Scientist: The target is a glutaredoxin domain-containing protein from Saccharomycetaceae: MSTVADYELKAKELISSNKFFQLIANWCPDCQYTNSILTKFDVLQRFKTLDIGDLPKDEQETWRVAFKNVTGSRNLPTIFIDGRIWATETEIHNCEDGNVLPAKFKEAGLL

The starting minibinder is: NNNEIAKHIELEFKLWVNVAGEIRVLTVKPTSVEELERKMDKLREEAKKELREKGKEEGLEDVDEQFEKALKKTIIRFRRRLRIALAQ

Backbone model:
């Protein structure tokens, strides 16, 4: 059985090795919303995506605890750019409501 | 007075909800918080009716929770977008 510490190491590797990375679960409506936004801007393919939604529930929880321990966030979705938390669903929604998504994506190097 | 102004401003909201394991995208165009609440309640009851007809009653509790969460978030977004529209 893998330990939380093993998952923490994997989480660190994912966020440090990929300029654009996201933690999601396919059962999460917030994740579906943010993926729809990334698709709309044709940038989803630039992300390394860890989708935990089809894993056993105990493994999903282990991943979320590992990301909480490593980054401070267990949120779904969490979007990482350059090894740092960049956005969650709320921030993306606020940017859409304010019509500033293109500017935010450009600042992030996604456009 | 904001409710009267909102009747002249069409604010469309697309909402993602999980209904018994299936994610659905719902569209509403409320002119007030009260109308938003009424429309969401109707959509919630329609989803629950569908689940009962399919014999998926184990999903009913989750549907109530999913719609309540979506409603609370959308009320906040409605007020924010109305404020933005009024500042234009």
């Amino acid at each position: 059985m893998s330990t939380v510490a093993d998952y923490e190491l994997k989480a660190k590797e994912l966020i440090s090795s990929n300029k654009f990375f996201q933690l999601i679960a396919n059962w999460c409506p917030d994740c579906q919303y943010t993926n729809s936004i990334l698709t709309k801007f044709d940038v989803l393919q630039r992300f390394k995506t860890l989708d935990i939604g089809d894993l056993p529930k105990d493994e999903q929880e282990t991943w979320r605890v590992a990301f909480k321990n490593v980054t401070g966030s267990r949120n779904l979705p969490t979007i990482f750019i350059d090894g740092r938390i960049w956005a969650t669903e709320t921030e993306i929604h606020n940017c859409e409501d304010g019509n500033v998504l293109p500017a935010k994506f450009k600042e992030a190097g996604l456009l | 007075n904001n409710n009267e102004i909102a009747k002249h401003i069409e604010l469309e909201f697309k909402l993602w909800v999980n209904v018994a394991g299936e994610i659905r995208v719902l569209t509403v165009k409320p002119t007030s918080v009260e109308e938003l609440e009424r429309k969401m309640d109707k959509l919630r009851e329609e989803a629950k009716k569908e689940l009962r007809e399919k014999g998926k009653e184990e999903g009913l509790e989750d549907v109530d929770e999913q719609f309540e969460k979506a409603l609370k978030k959308t009320i906040i977004r409605f007020r924010r977008r109305l404020r933005i529209a009024l500042a234009q």

Colleague: Every structure and effect described here is computed, not measured.

Scientist: The first design changes the binder's third helix with Arg77→Ile, Arg81→Leu and Ile84→Pro. Arg77 hydrogen-bonds to target His93 and forms a salt bridge with target Asp97, which Arg81 also touches; Ile84 only grazes the target. Is this a stronger binder?

Colleague: No, it's predicted to be far weaker, with no reliable placement on the target. Losing positive charge beside target Asp97 could hurt, as could a helix-breaking proline. The starting design remains the current lead.

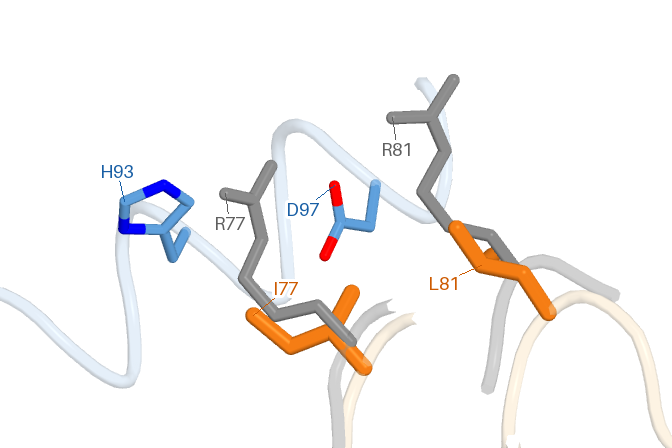
Arg77→Ile and Arg81→Leu are overlaid on the earlier pose near target His93 and Asp97, with old side chains gray, new ones orange and target residues blue. Only one of the repeated predictions is pictured each time, with dashes for its possible hydrogen bonds; some don't hold up in repeat predictions, and the text doesn't count them.

Scientist: Binder Asn18, on the first strand, hydrogen-bonds to target Trp27's backbone and rests against target Pro29. What happens with Asn18→Arg?

Colleague: Predicted binding increases, making this the current lead. Arginine keeps the hydrogen bond but loses the proline contact. Its longer reach may suit that bond better.

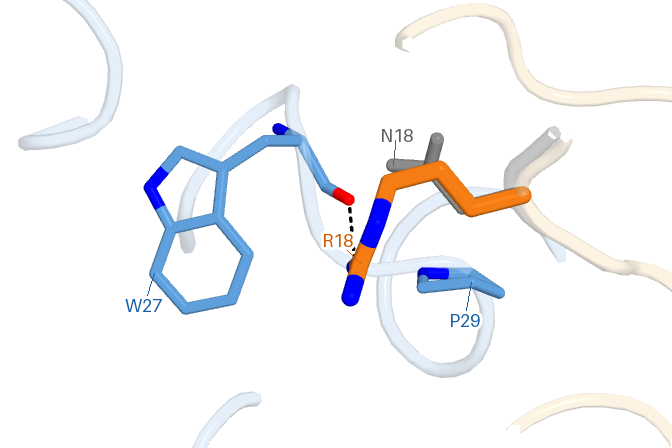
Asn18→Arg is shown beside target Trp27 and Pro29.

Scientist: Binder Glu68, in the third helix, has no lasting target contact. Is binding preserved with Glu68→Lys?

Colleague: Yes, essentially preserved in the prediction. Lysine finds no partner either, which probably explains the tie. The current lead stays.

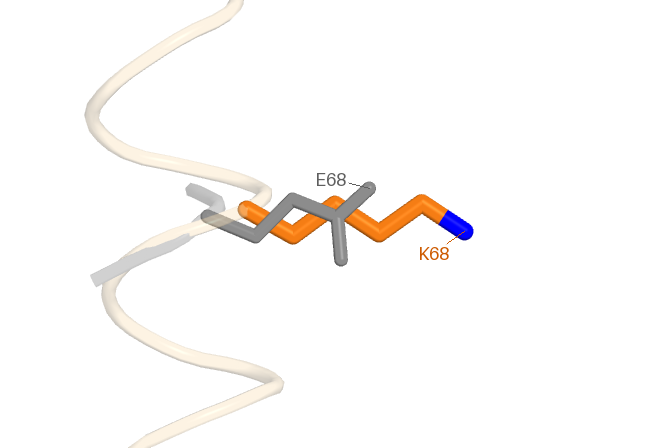
Glu68→Lys is shown with no target residue nearby.

Scientist: Is Glu68→Lys favourable or unfavourable together with Pro30→Ala and Lys73→Arg? Binder Pro30, on the second strand, doesn't engage the target, while Lys73, in the third helix, forms salt bridges with target Asp30 and Glu89.

Colleague: Favourable, as modelled, and all three enter the current lead. Arg73 keeps both bridges, and binder Arg80 gains a hydrogen bond to target Asn94's backbone. Arginine's broad charged group may span two carboxylates better, though that change isn't isolated.

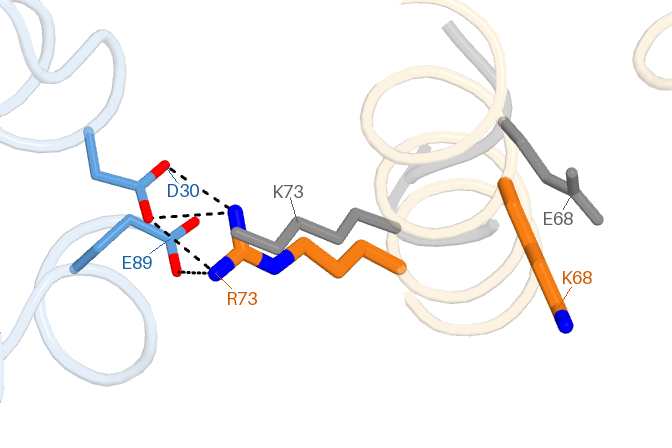
Lys73→Arg and Glu68→Lys are shown with target Asp30 and Glu89.

Scientist: Take Trp16→Asn, Ile23→Leu and Arg80→Glu. On the binder's strands, Trp16 lies against target Pro29, Gln32, Tyr33 and Ser36, and Ile23 against the first two. Arg80, in the third helix, holds target Asn94. True or false: this outperforms the current lead.

Colleague: False, it's expected to do far worse, and no convincing complex emerges. Removing the large ring and adding an acid near an acidic surface are both plausible causes.

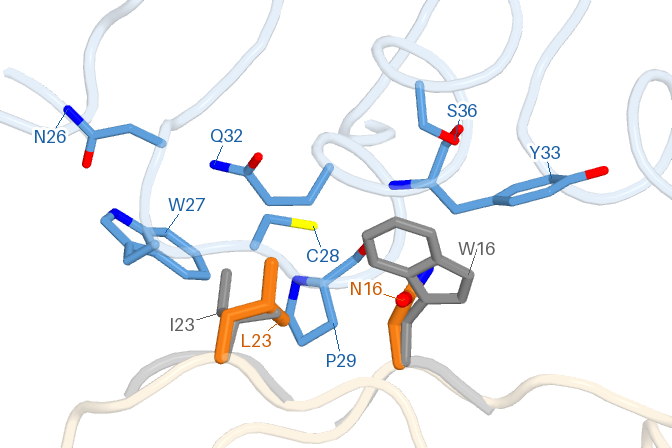
Trp16→Asn and Ile23→Leu are overlaid on the earlier pose near target Trp27, Pro29, Gln32 and Tyr33.

Scientist: Estimate the effect of Ile23→Met, beside target Pro29 and Gln32, with Arg73→Lys, at the bridges to target Asp30 and Glu89.

Colleague: It likely impairs binding, according to the prediction. Both new residues keep those partners, so the contacts don't explain the loss. A floppier methionine or a smaller charged group might fit less well.

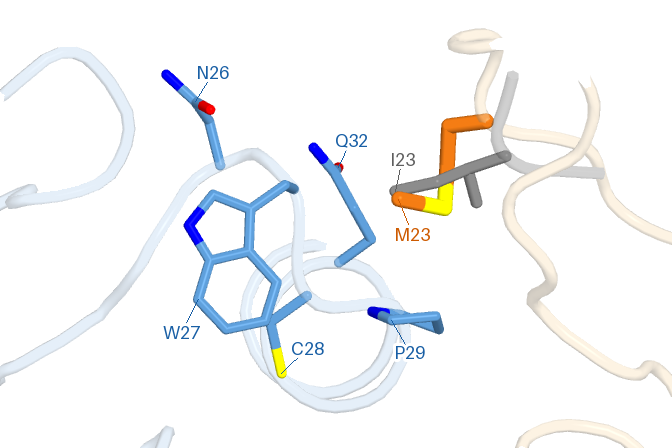
Ile23→Met is shown near target Trp27, Pro29 and Gln32.

Scientist: Binder Gly59, in the third helix, makes no regular target contact. Does Gly59→Leu give a stronger binder?

Colleague: No, it's predicted to bind about as well, presumably because leucine also stays out of the interface. The change isn't kept.

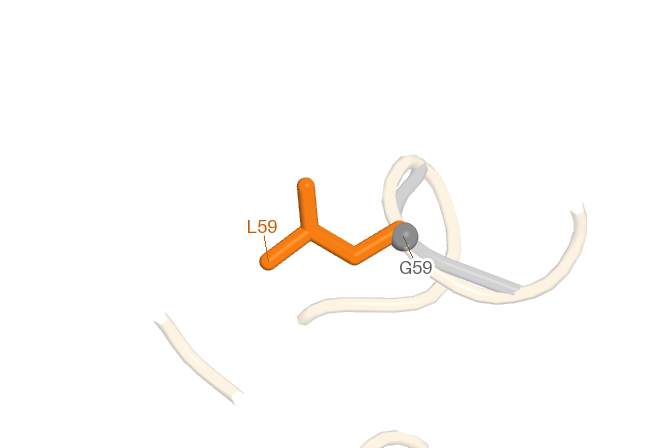
Gly59→Leu is shown with no target residue nearby.

Scientist: What happens with Gln66→Arg, Arg73→Phe and Arg80→Tyr? Binder Gln66, also in the third helix, just brushes target Pro29, while the arginines hold target Asp30, Glu89 and Asn94.

Colleague: Computed binding falls sharply, and the binder's placement becomes uncertain. Phenylalanine cannot form salt bridges, which may be part of the cause.

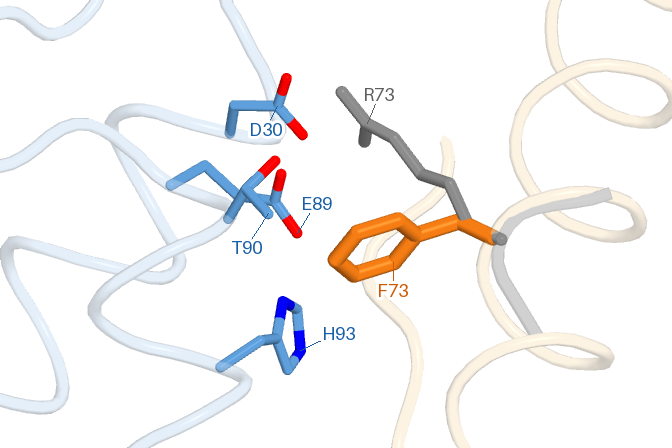
Arg73→Phe is overlaid on the earlier pose near target Asp30, Glu89, Thr90 and His93.

Scientist: Is binding preserved with Ile23→Met and Arg73→Glu? The isoleucine meets target Pro29 and Gln32, and the arginine pairs with target Asp30 and Glu89.

Colleague: No, predicted binding is greatly reduced. Methionine keeps its neighbours, but glutamate faces two acids that probably repel it. Binder Arg77 loses its hydrogen bond to target His93, and Arg80 trades its packing and backbone bond with target Asn94 for another hydrogen bond to that residue.

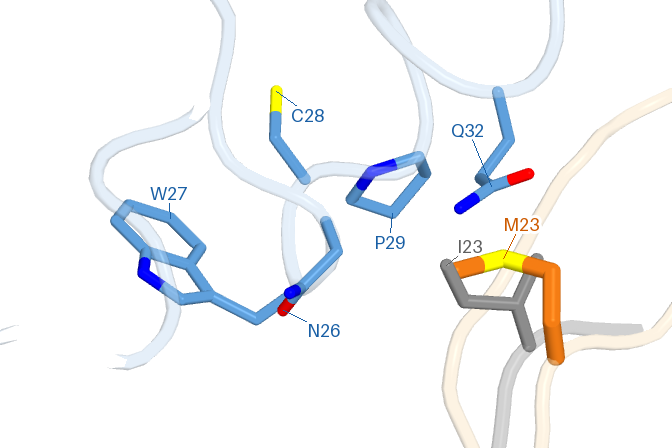
Ile23→Met is shown beside target Trp27, Pro29 and Gln32.

Scientist: Are Arg73→Tyr, Arg80→Glu and Arg81→Lys together favourable or unfavourable? These arginines meet the target's acid pair, Asn94 and Asp97, respectively.

Colleague: Strongly unfavourable in the prediction, with no dependable bound arrangement. The helix probably loses too much positive charge for this acidic patch.

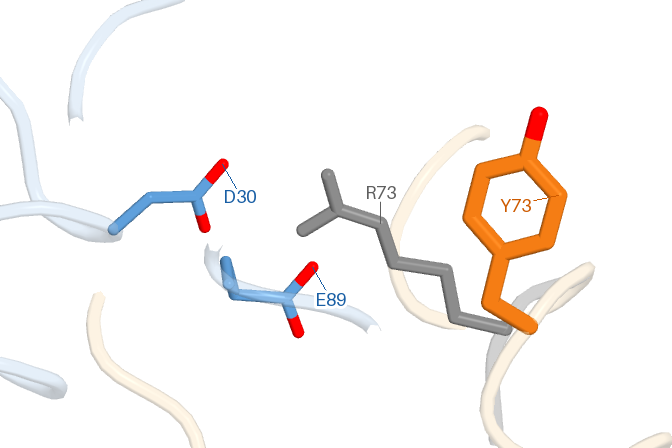
Arg73→Tyr is overlaid on the earlier pose near target Asp30 and Glu89.

Scientist: Consider Trp16→Ile, Arg18→Ile and Arg73→Tyr, replacing the ring against target Tyr33, the bond to target Trp27 and the bridges to the acid pair. True or false: this beats the current lead.

Colleague: False, it's predicted to fall far behind, with no trustworthy pose. Three anchoring points change at once, so the blame can't be divided.

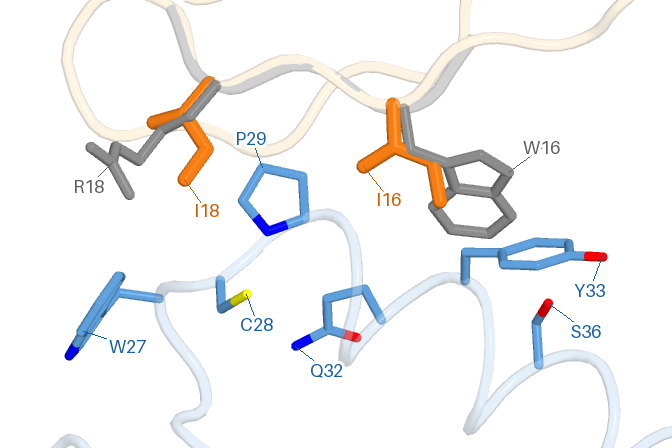
Trp16→Ile and Arg18→Ile are overlaid on the earlier pose near target Trp27, Pro29, Gln32 and Tyr33.

Scientist: What's your estimate for Trp16→Tyr, Asp41→Glu and Arg73→Lys? Binder Trp16 covers target Pro29, Gln32, Tyr33 and Ser36, Arg73 bridges the acids, and Asp41, in the second helix, has no consistent target partner.

Colleague: Binding is expected to be impaired. Tyrosine hydrogen-bonds to target Ser36 and keeps the other ring contacts, and lysine keeps both bridges, but binder Arg80 loses its backbone bond to target Asn94. The smaller side chains may seat the binder less well.

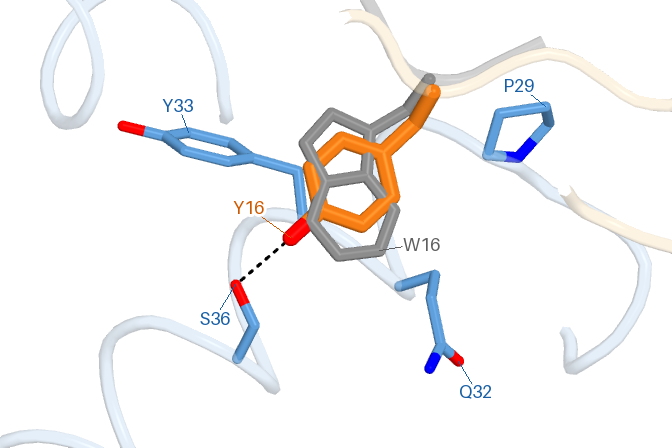
Trp16→Tyr is shown with target Pro29, Gln32, Tyr33 and Ser36.

Scientist: Do Trp16→Phe and Arg18→Phe make a stronger binder? They replace that same ring and the hydrogen bond donor to target Trp27.

Colleague: No, a far weaker one, as modelled. Binder Phe16 keeps the ring contacts except target Ser36, while Phe18 leans on target Trp27 and Pro29 without the hydrogen bond. Nonpolar contact seems a poor substitute, though either change could contribute.

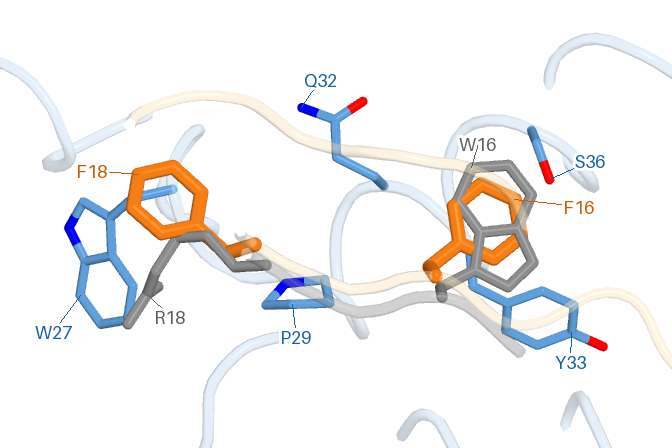
Trp16→Phe and Arg18→Phe are shown with target Trp27, Pro29, Gln32, Tyr33 and Ser36.

Scientist: Suppose Trp16→Tyr and Arg73→Lys, at the ring contact and the acid pair, come with Glu10→Lys, in a binder loop with no stable target contact. What happens?

Colleague: Predicted binding drops steeply. Tyrosine again bonds to target Ser36 and the bridges persist, but binder Arg80 loses both its bond and its packing with target Asn94. That may deepen the loss; binder Lys10 gains no contact, so its role is unclear.

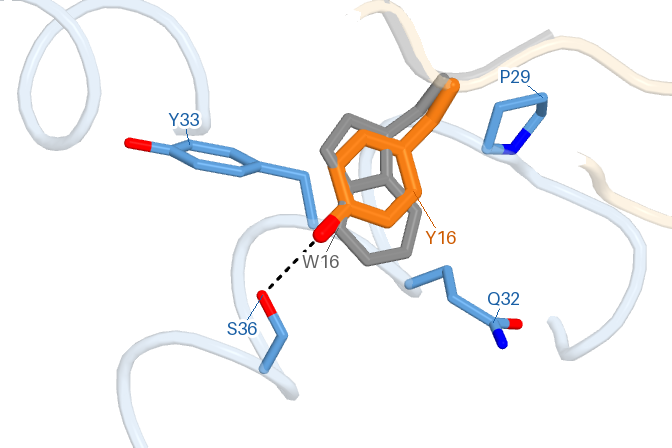
Trp16→Tyr is shown beside target Pro29, Gln32, Tyr33 and Ser36.

Scientist: Is binding preserved with Ala70→Leu and Ile76→Lys? Both sit in the binder's third helix without sustained target contact.

Colleague: Preserved and improved, by the prediction, so both join the current lead. Neither new residue engages the target, leaving the gain unexplained by contacts. They might help position the helix.

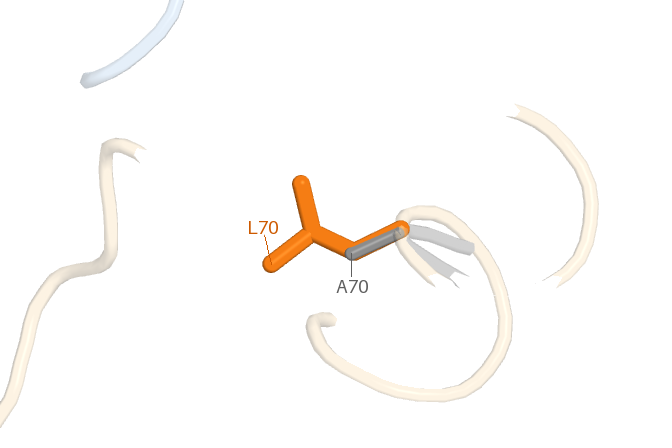
Ala70→Leu is shown with no target residue nearby.

Scientist: Binder Arg18 bonds to target Trp27's backbone. Is Arg18→Val alone favourable or unfavourable?

Colleague: Very unfavourable for computed binding. Valine touches target Pro29, but its side chain cannot donate a hydrogen bond, which suggests that bond matters considerably.

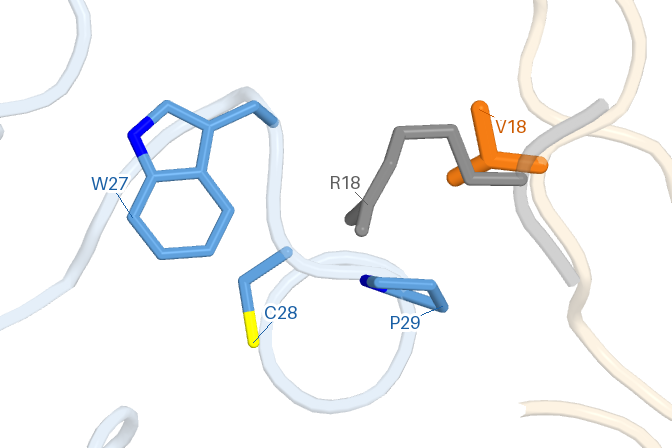
Arg18→Val is shown with target Trp27, Cys28 and Pro29.

Scientist: Binder Trp16 now rests on target Pro29, Gln32 and Tyr33, and Arg81 on target Asp97. True or false: Trp16→Ile with Arg81→His outperforms the current lead.

Colleague: False, it's predicted to do much worse, and no clear binding mode appears. Isoleucine probably covers too little surface, and the shorter, mostly neutral histidine may suit the aspartate less.

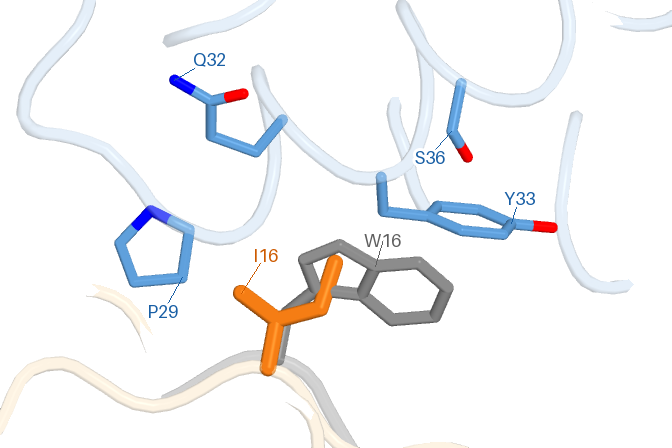
Trp16→Ile is overlaid on the earlier pose near target Pro29, Gln32, Tyr33 and Ser36.

Scientist: Estimate the effect of Arg73→Gly and Arg80→Ser, where the binder holds target Asp30, Glu89 and Asn94.

Colleague: Binding is expected to suffer greatly. Neither small residue keeps hold of the target, presumably for lack of reach and charge, and glycine may also loosen the helix.

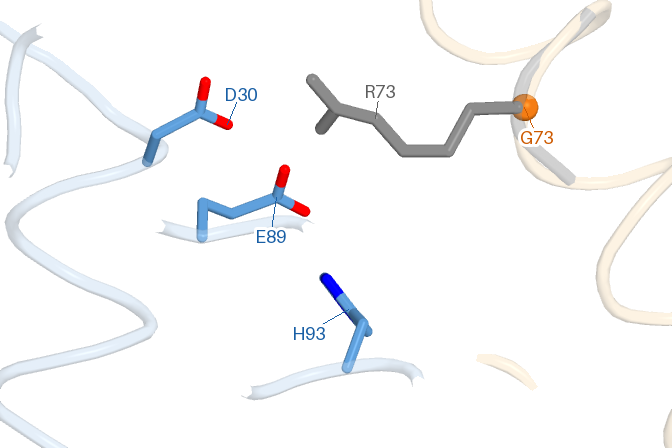
Arg73→Gly is shown with target Asp30, Glu89 and His93.

Scientist: Binder Val17, on the first strand, only skims target Pro29. Is the Val17→Gln design a stronger binder?

Colleague: No, it's predicted to be weaker. Glutamine makes the same glancing contact, so the interface offers no explanation. Valine's preference for strands may help support its binder neighbours, Trp16 and Arg18.

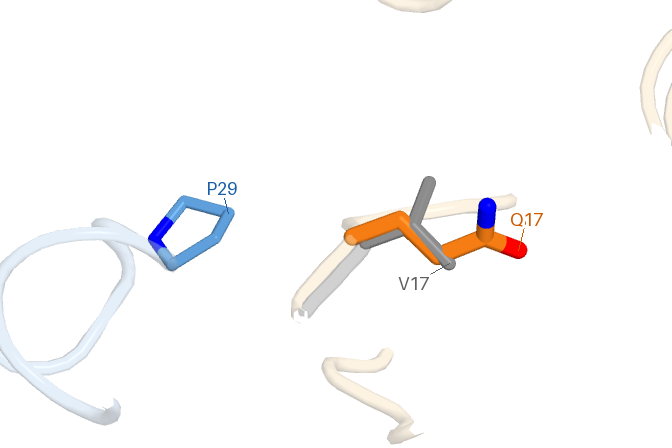
Val17→Gln is shown beside target Pro29.

Scientist: Which design comes out best overall?

Colleague: The one carrying Asn18→Arg, Pro30→Ala, Glu68→Lys, Ala70→Leu, Lys73→Arg and Ile76→Lys. It has a confidently modelled interface and far better predicted binding than the start: NNNEIAKHIELEFKLWVRVAGEIRVLTVKATSVEELERKMDKLREEAKKELREKGKEEGLEDVDEQFKKLLKRTIKRFRRRLRIALAQ

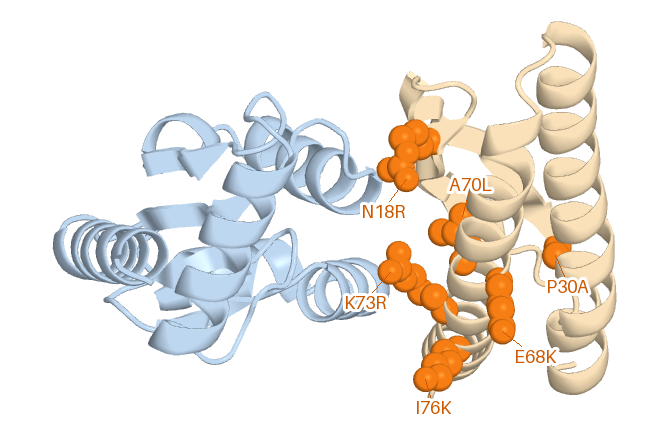
The final complex is shown with the target pale blue, the binder pale orange and side chains that differ from the start as orange spheres.

Scientist: So what does this target want from a binder?

Colleague: On the binder's strands, the predictions favour a large aromatic at 16, tryptophan here, over target Pro29, Gln32 and Tyr33, with Ile23 against target Trp27, Pro29 and Gln32. Position 18 wants a hydrogen bond donor for target Trp27's backbone, with arginine ahead of asparagine, and 17 prefers valine to glutamine.

Along the binder's third helix, they favour long, positive side chains: Arg73 between target Asp30 and Glu89, Arg77 at target His93 and Asp97, Arg80 at target Asn94, and Arg81 at target Asp97. Binder Leu70 and Lys76 help as a pair, apparently indirectly.

The predictions argue against nonpolar residues at binder position 18, smaller ones at 16, and neutral or acidic replacements for those helix arginines. Among these positions, only 17 and 18 are changed alone, so the other preferences are inferred from combined changes.